The starting design was a 69-residue minibinder with three helices, set against dihydrofolate reductase from Planctomycetia.

Target sequence: MTKVVLFIATSLDGYIASSDGTVDWLFHDADYGYTEFMASVSAVVMGRKTWEQAKTFEAVPFAGKKVFVLSRSPVSTADERIRFVQGEAPKILDQIRAEATKGIWLVGGGDVIQQFIAHDLIDEYRLFVHPIILGSGLPLFLTQASMITLSFASSTAFASGLVELRYEKRK

Starting binder sequence: SDDEVIYLSAPVLFFYYAFVNMLIKKAKKGSKEEKEKLLKYLKREYKKFRKNKPLARALKDFIAKVKSL

Modelled complex:
Amino acid sequence: MTKVVLFIATSLDGYIASSDGTVDWLFHDADYGYTEFMASVSAVVMGRKTWEQAKTFEAVPFAGKKVFVLSRSPVSTADERIRFVQGEAPKILDQIRAEATKGIWLVGGGDVIQQFIAHDLIDEYRLFVHPIILGSGLPLFLTQASMITLSFASSTAFASGLVELRYEKRK
Amino acid sequence: SDDEVIYLSAPVLFFYYAFVNMLIKKAKKGSKEEKEKLLKYLKREYKKFRKNKPLARALKDFIAKVKSL
Repeated sequence: MTKVVLFIATSLDGYIASSDGTVDWLFHDADYGYTEFMASVSAVVMGRKTWEQAKTFEAVPFAGKKVFVLSRSPVSTADERIRFVQGEAPKILDQIRAEATKGIWLVGGGDVIQQFIAHDLIDEYRLFVHPIILGSGLPLFLTQASMITLSFASSTAFASGLVELRYEKRK
Repeated sequence: SDDEVIYLSAPVLFFYYAFVNMLIKKAKKGSKEEKEKLLKYLKREYKKFRKNKPLARALKDFIAKVKSL
């Protein structure tokens, strides 16, 4: 079964953006394993707001992947690789797995991540923790109904001070 | 303001930066024409995002990297 991987950057205190929308704290000095990760996935899934941000770039970082966007309303697009999907996360994941030949990148944002967590749908957590305490902002993890226990897989420290933490779904 | 396109969160922007670093590594081993193509692309992105200060700064750094190849 294809693995769902949360592959995402965060502050030390668990935010994905400052409360004022600034992201000047993000490192831009290296590829941080992006090249190898992209070779390991065939599909990406994200919320509508995250897609709207990504499409502002001329070249998106999802080249050659099937893109699934959670949206309450269908949206017409000429790009066959982009699918707007509706419904509960388990049903959406079934649709993605029908077309994914490799891993599935869960891009974000917080609402989509929360839906996948609520249904225990994330197989691996790869968190790129910046050495910064933001104090407030858009949370990586929203309020959950219950505690989620994970298994440690590995960690990698970079010279920049950034740390990648890898956790897996507990069996 | 109705400028929702200026709201770039860590999930998108960090990996956009990682993607550009990958392109720079490829261009370093590529032809002069490939380097010029990447430079033109980065300059178009810089012009588009000039008012987004963090992104504009990162794009200037990338442009300088490509010019030094």

All the structures and binding outcomes described here were computed, and none was measured in an experiment.

Helix 1 of the binder made most of the contacts. Its A10, P11, F14 and F15 lay against the target's strands, with F14 reaching target Y32, F128 and H130. The binder's N-terminal loop met target Q53, helix 2 ran alongside target T56 to A59, and helix 3 touched the loop carrying target D24 and H28. Each mutant was built on, and compared with, the best design so far, called the incumbent.

## Mutant 1: positions 49 and 61

F49->N with D61->T scored below the starting design. Binder F49, in helix 2, had rested against target T56 and F57, whereas the smaller, polar asparagine found no steady partner. In helix 3, T61 still touched target H28 but lacked the aspartate's hydrogen bond to it. Either loss could have been responsible.

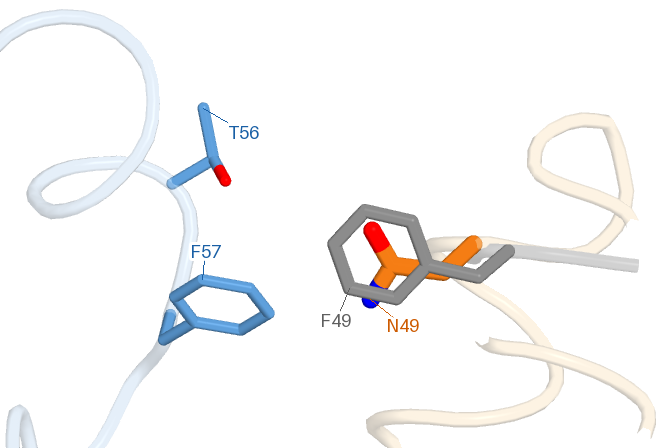
F49->N is shown near target T56 and F57, with the old side chain gray, the new one orange and target residues blue. Each close-up shows one of several predicted models, with close polar atoms joined by dashes; the discussion ignores those that don't recur across predictions.

## Mutant 2: position 48

K48->R scored level with the incumbent and was not kept. In helix 2 of the binder, lysine and arginine both hydrogen-bonded to the backbone of target T56. One long, positively charged donor apparently served as well as the other.

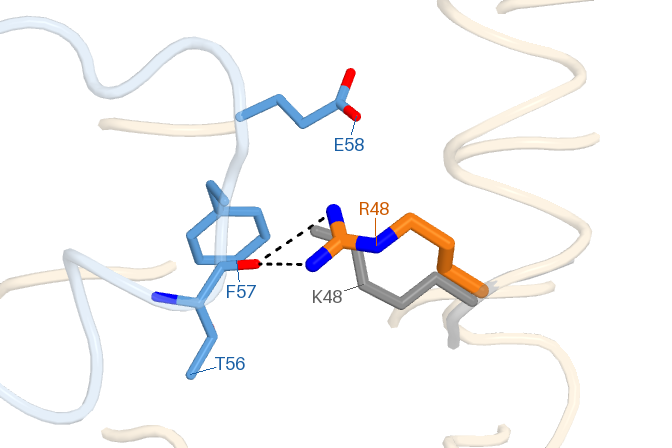
K48->R is shown with target T56, F57 and E58.

## Mutant 3: positions 45 and 48

E45->A plus K48->G left predicted binding about the same, and the incumbent stayed. Binder E45 and K48 had hydrogen-bonded to the backbone of target E58 and T56, respectively, and neither replacement held a steady contact. These bonds may have been worth little, or their loss may have been offset by removing the repulsion between binder E45 and target E58.

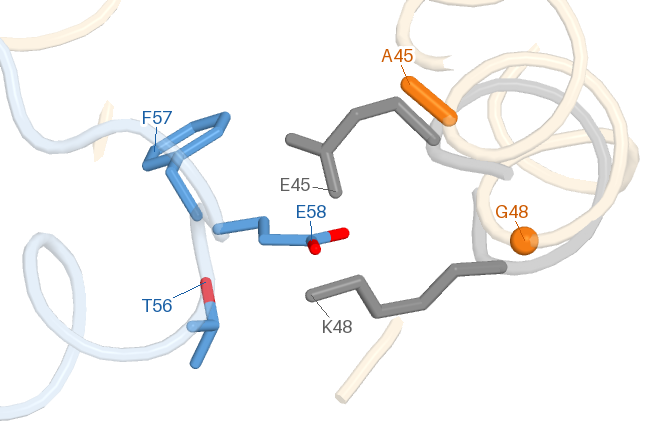
E45->A and K48->G are shown beside target T56, F57 and E58.

## Mutant 4: positions 45 and 58

E45->R and A58->L together were computed to be strongly unfavorable. Binder R45 replaced a like-charge pairing with a salt bridge to target E58 and bonded to the backbone of target T56. However, binder K48 lost its own bond to that backbone, and binder Y41 lost contact with target E58. In helix 3, L58 touched target H28 as the alanine had. Crowding by either larger side chain was possible, and the new salt bridge did not rescue the pair.

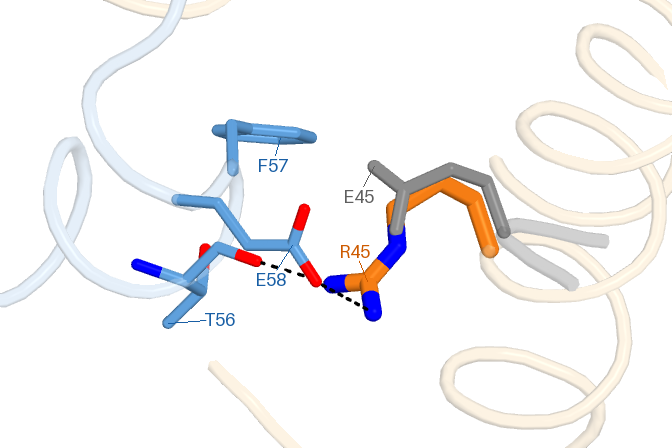
E45->R is shown with target T56, F57 and E58.

## Mutant 5: positions 14 and 55

The mutant carrying F14->R and L55->A was predicted to bind worse. Binder R14 stayed near target L26 and F128 and bonded to the backbone of target Y32, but gave up the ring's contacts with target A9, H130 and L162. A charge probably suited this largely nonpolar pocket poorly. Binder A55, in helix 3, also lost the leucine's contact with target F57, so the cost could not be assigned to one mutation.

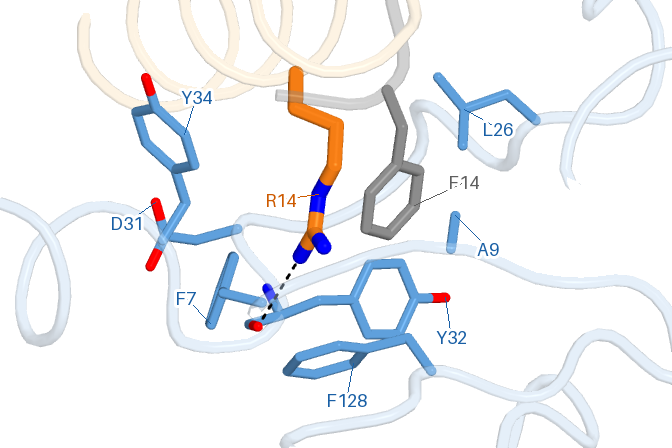
F14->R is shown among target F7, A9, L26, D31, Y32, Y34 and F128.

## Mutant 6: position 62

F62->Y scored above the incumbent and replaced it. This helix 3 residue of the binder kept its ring against target H28 and added a hydrogen bond to that residue's backbone. The hydroxyl likely helped by supplying a polar bond without sacrificing packing. Elsewhere, binder I6 gained contact with target T56 and binder F15 with target P61 and F62, while binder A10 lost its hold on target I16.

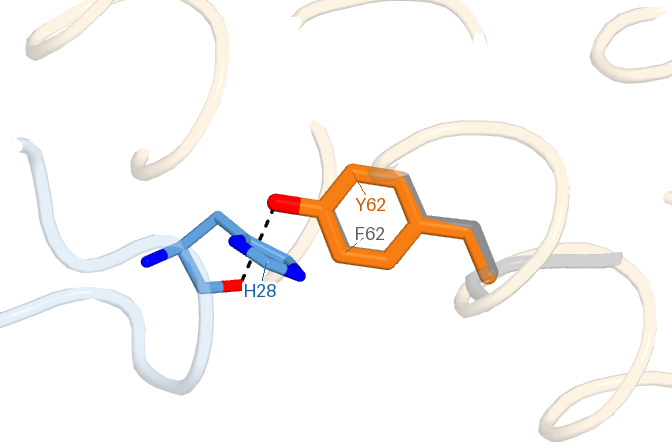
F62->Y is shown next to target H28.

## Mutant 7: position 14

F14->I was predicted to bind far worse than the new incumbent. The binder's phenylalanine had touched target A9, L26, Y32, F128, H130 and L162, and isoleucine retained only A9. Hydrophobicity alone was evidently insufficient: the short, branched side chain seemed unable to span a pocket that a flat ring could fill.

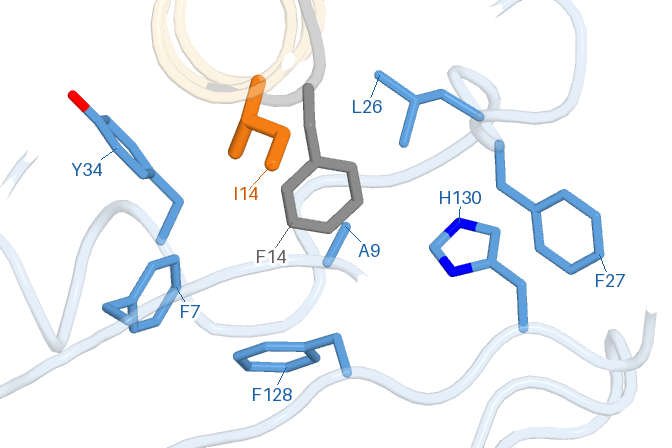
F14->I is shown with target F7, A9, L26, F27, Y34, F128 and H130.

## Mutant 8: positions 8 and 17

L8->I combined with Y17->D scored far below the incumbent. Binder L8, in the N-terminal loop, had leaned on target Q53 and F57, and binder Y17, in helix 1, on target L26 and H28. The mutant could not be placed reliably on the target, so its contacts were unknown. Swapping a ring for a charge beside target L26 was the more drastic change, but the leucine mutation could not be cleared.

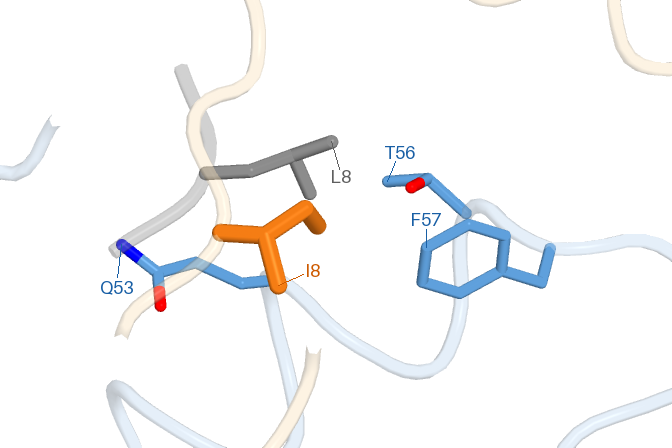
L8->I is shown with target Q53, T56 and F57.

## Mutant 9: positions 11 and 57

P11->G together with R57->W was computed to be unfavorable. Binder P11, near the start of helix 1, had sat against target I8 and I16, while glycine only grazed I16. Binder position 57 had no lasting target contact as either residue. Lost packing and a looser backbone at position 11 offered a plausible explanation, although an indirect effect of the tryptophan remained possible.

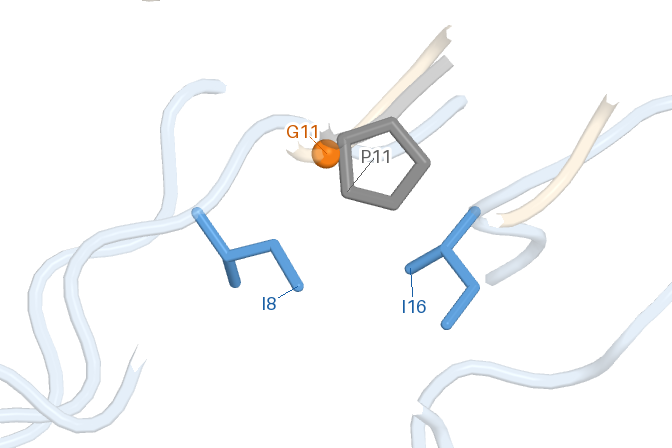
P11->G is shown near target I8 and I16.

## Mutant 10: positions 19 and 21

With F19->L and N21->K, both in helix 1, the binder was predicted to bind much worse. Binder F19 had nestled against target Y34, A59 and P61, and binder N21 had hydrogen-bonded to the backbone of target H28 and A30. No trustworthy binding arrangement emerged for the mutant. Leucine may have covered too little surface, or lysine may have been too long to reproduce the amide's bonds.

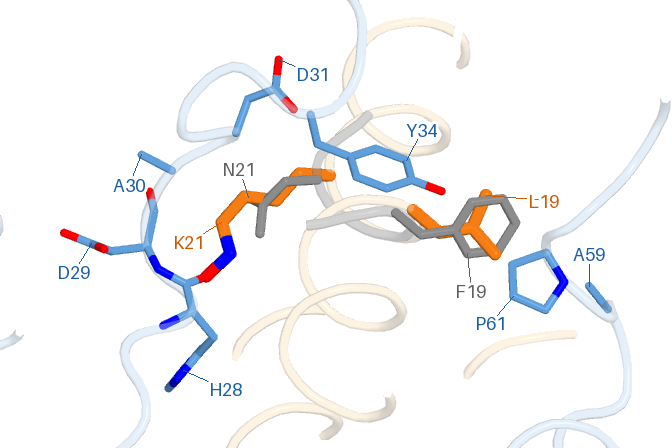
N21->K and F19->L are shown with target H28, D29, A30, D31, Y34, A59 and P61.

## Mutant 11: position 45

E45->H scored below the incumbent. The binder's histidine removed the like-charge pairing, hydrogen-bonded to target E58 and the backbone of target F57, and lay against F57. Those contacts looked helpful and did not explain the result. As in the mutant containing E45->R, binder Y41 lost contact with target E58, hinting that bulkier residues here disturbed their neighbors.

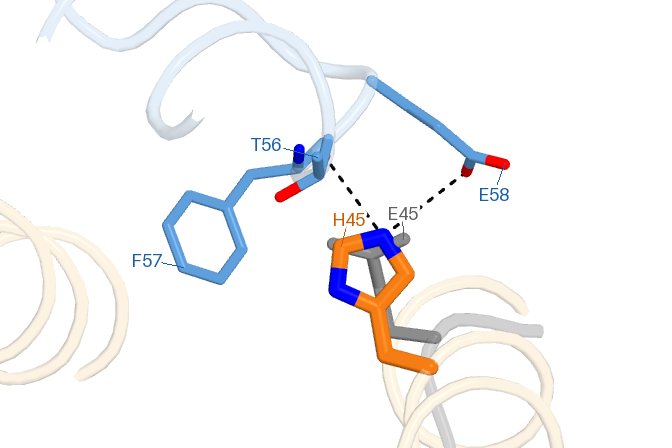
E45->H is shown beside target T56, F57 and E58.

## Mutant 12: position 9

S9->H was computed to be unfavorable. Just ahead of helix 1, the binder's histidine preserved the serine's hydrogen bonds to target Q53 and also reached target L138. Farther away, binder I6 lost target T56, binder F15 lost target V107, and binder E45 lost its bond to the backbone of target E58. The ring may have shifted the binder, though other contacts were gained and the cause was unclear.

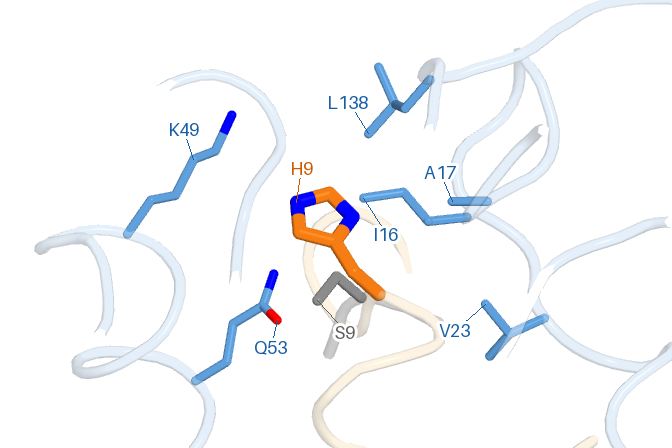
S9->H is shown with target I16, A17, V23, K49, Q53 and L138.

## Mutant 13: positions 7 and 14

Y7->K with F14->W was predicted to bind better, and both mutations passed into the incumbent. Binder W14 kept all the phenylalanine's partners and added target I8. Binder K7, in the N-terminal loop, only brushed target Q53, where the tyrosine had rested. Fuller occupation of the pocket by a larger ring would fit the poor results of the isoleucine and arginine mutants, but the tryptophan was not tested apart from the lysine.

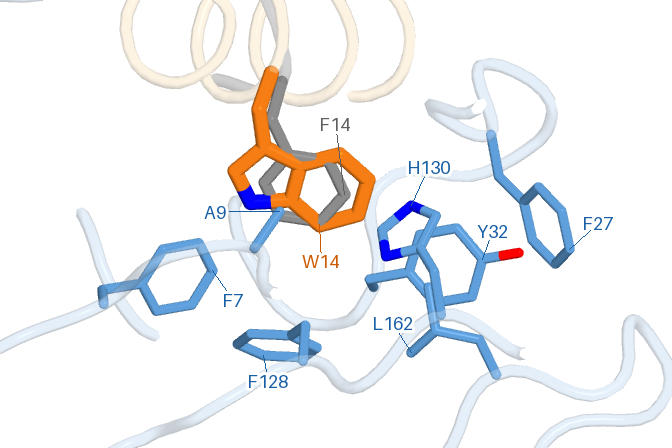
F14->W is shown among target F7, A9, F27, Y32, F128, H130 and L162.

## Mutant 14: position 8

L8->F scored below the incumbent. The binder's phenylalanine met the same target residues as leucine, Q53 and F57, so its extra bulk brought no new partner. Binder W14 also lost contact with target I8. Leucine perhaps fitted this spot more closely, although the contacts gave no firm explanation.

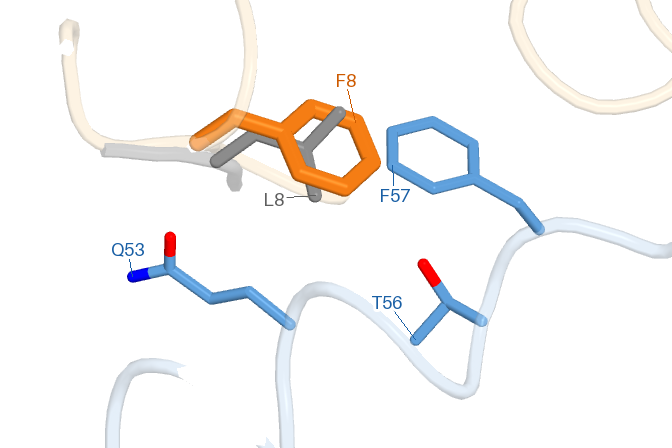
L8->F is shown with target Q53, T56 and F57.

## Mutant 15: position 18

A18->G was computed to be roughly neutral and was not adopted. The binder's alanine, in helix 1, had touched target Y34, while glycine came only marginally close to target D31 and Y34. The methyl group apparently contributed little.

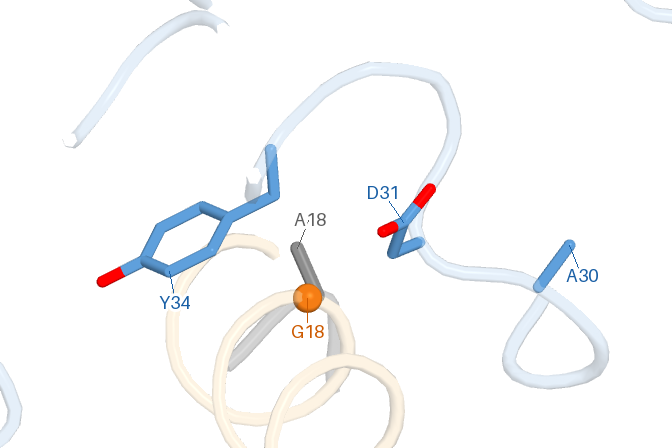
A18->G is shown near target A30, D31 and Y34.

## Mutant 16: position 11

P11->Y was predicted to bind better and became the incumbent. In the preceding design, binder P11 had touched only target I8. Tyrosine extended to target I16, T50, G108 and G109, hydrogen-bonded to T50, and made a backbone-to-backbone bond with I16. It probably filled space that proline and glycine had left empty, and unlike proline it had a backbone NH to offer. These gains seemingly outweighed the lost contacts of binder V12 with target T50 and binder W14 with target I8.

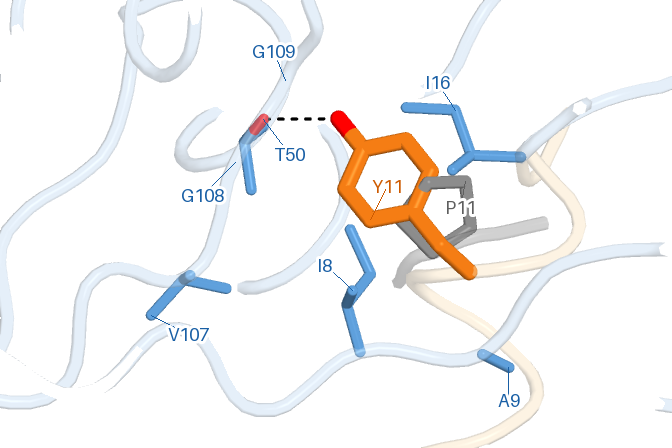
P11->Y is shown with target I8, A9, I16, T50, V107, G108 and G109.

## Mutant 17: positions 6 and 48

I6->D plus K48->Q scored far below the incumbent. In the binder's N-terminal loop, aspartate lost the isoleucine's contact with target T56, while binder Q48 kept the bond to the T56 backbone. Binder Y11 also lost its backbone bond with target I16. Since position 48 had tolerated other substitutions, the new charge at position 6 was the likelier cause, though it was not tested alone.

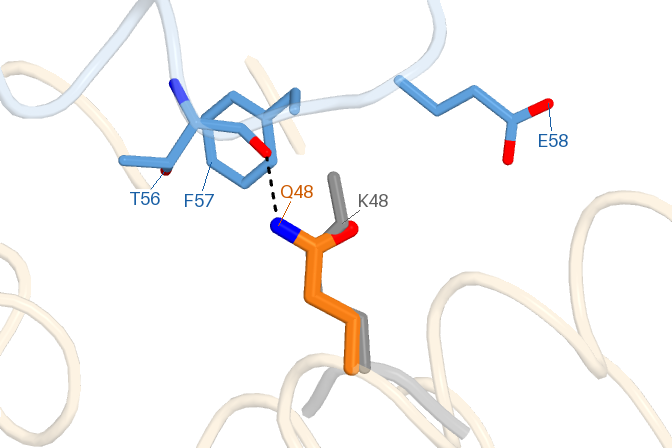
K48->Q is shown beside target T56, F57 and E58.

## Mutant 18: position 49

F49->L scored about the same as the incumbent, which was retained. The binder's leucine preserved the contacts with target T56 and F57 that asparagine had lost. This suggested that a sizable nonpolar side chain was enough here, even without a ring.

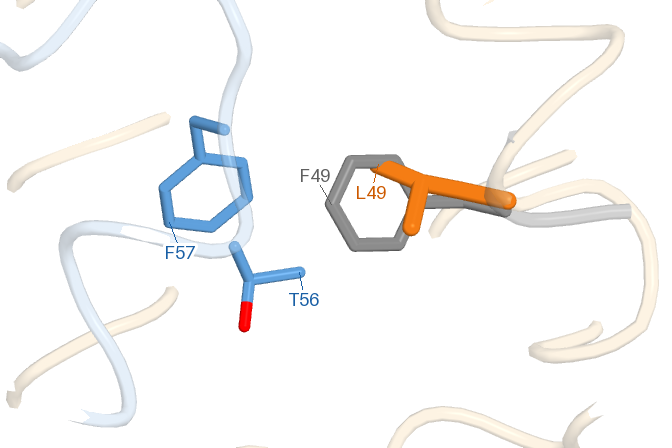
F49->L is shown with target T56 and F57.

## The overall best design

The best design was mutant 16, which carried Y7->K, P11->Y, F14->W and F62->Y. It was predicted to bind far better than the starting design, with a confidently modelled interface.

Final binder sequence: SDDEVIKLSAYVLWFYYAFVNMLIKKAKKGSKEEKEKLLKYLKREYKKFRKNKPLARALKDYIAKVKSL

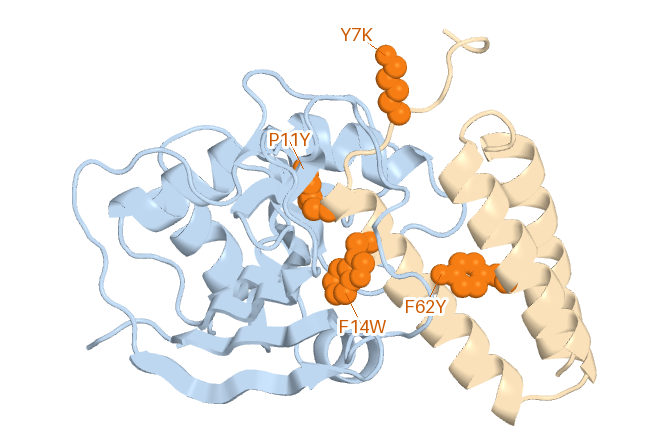
The final complex is shown with the target pale blue, the binder pale orange and the side chains that differ from the start as orange spheres.

## What this target wants

The predictions favored large aromatics on helix 1 of the binder. Position 14 suited phenylalanine, or tryptophan alongside K7, in the pocket lined by target L26, Y32, F128 and H130. Position 11 favored tyrosine, which reached target I16 and bonded to target T50. On helix 3, tyrosine at position 62 combined packing with a hydrogen bond at target H28.

Around target Q53 to F57, the predictions supported leucine at binder position 8, the small serine at 9, and phenylalanine or leucine at 49. Binder I6, Y17, F19 and N21 looked worth preserving, although that evidence came from double mutants. Binder positions 18 and 48 appeared tolerant.

The predictions argued against a short, branched residue at binder position 14, against bulkier replacements at 8, 9 and 45, and, less certainly, against charges at the nonpolar contacts of 6, 14 and 17. Added bulk was favored where it appeared to fill open space, while new polar bonds near target E58 brought no computed gain.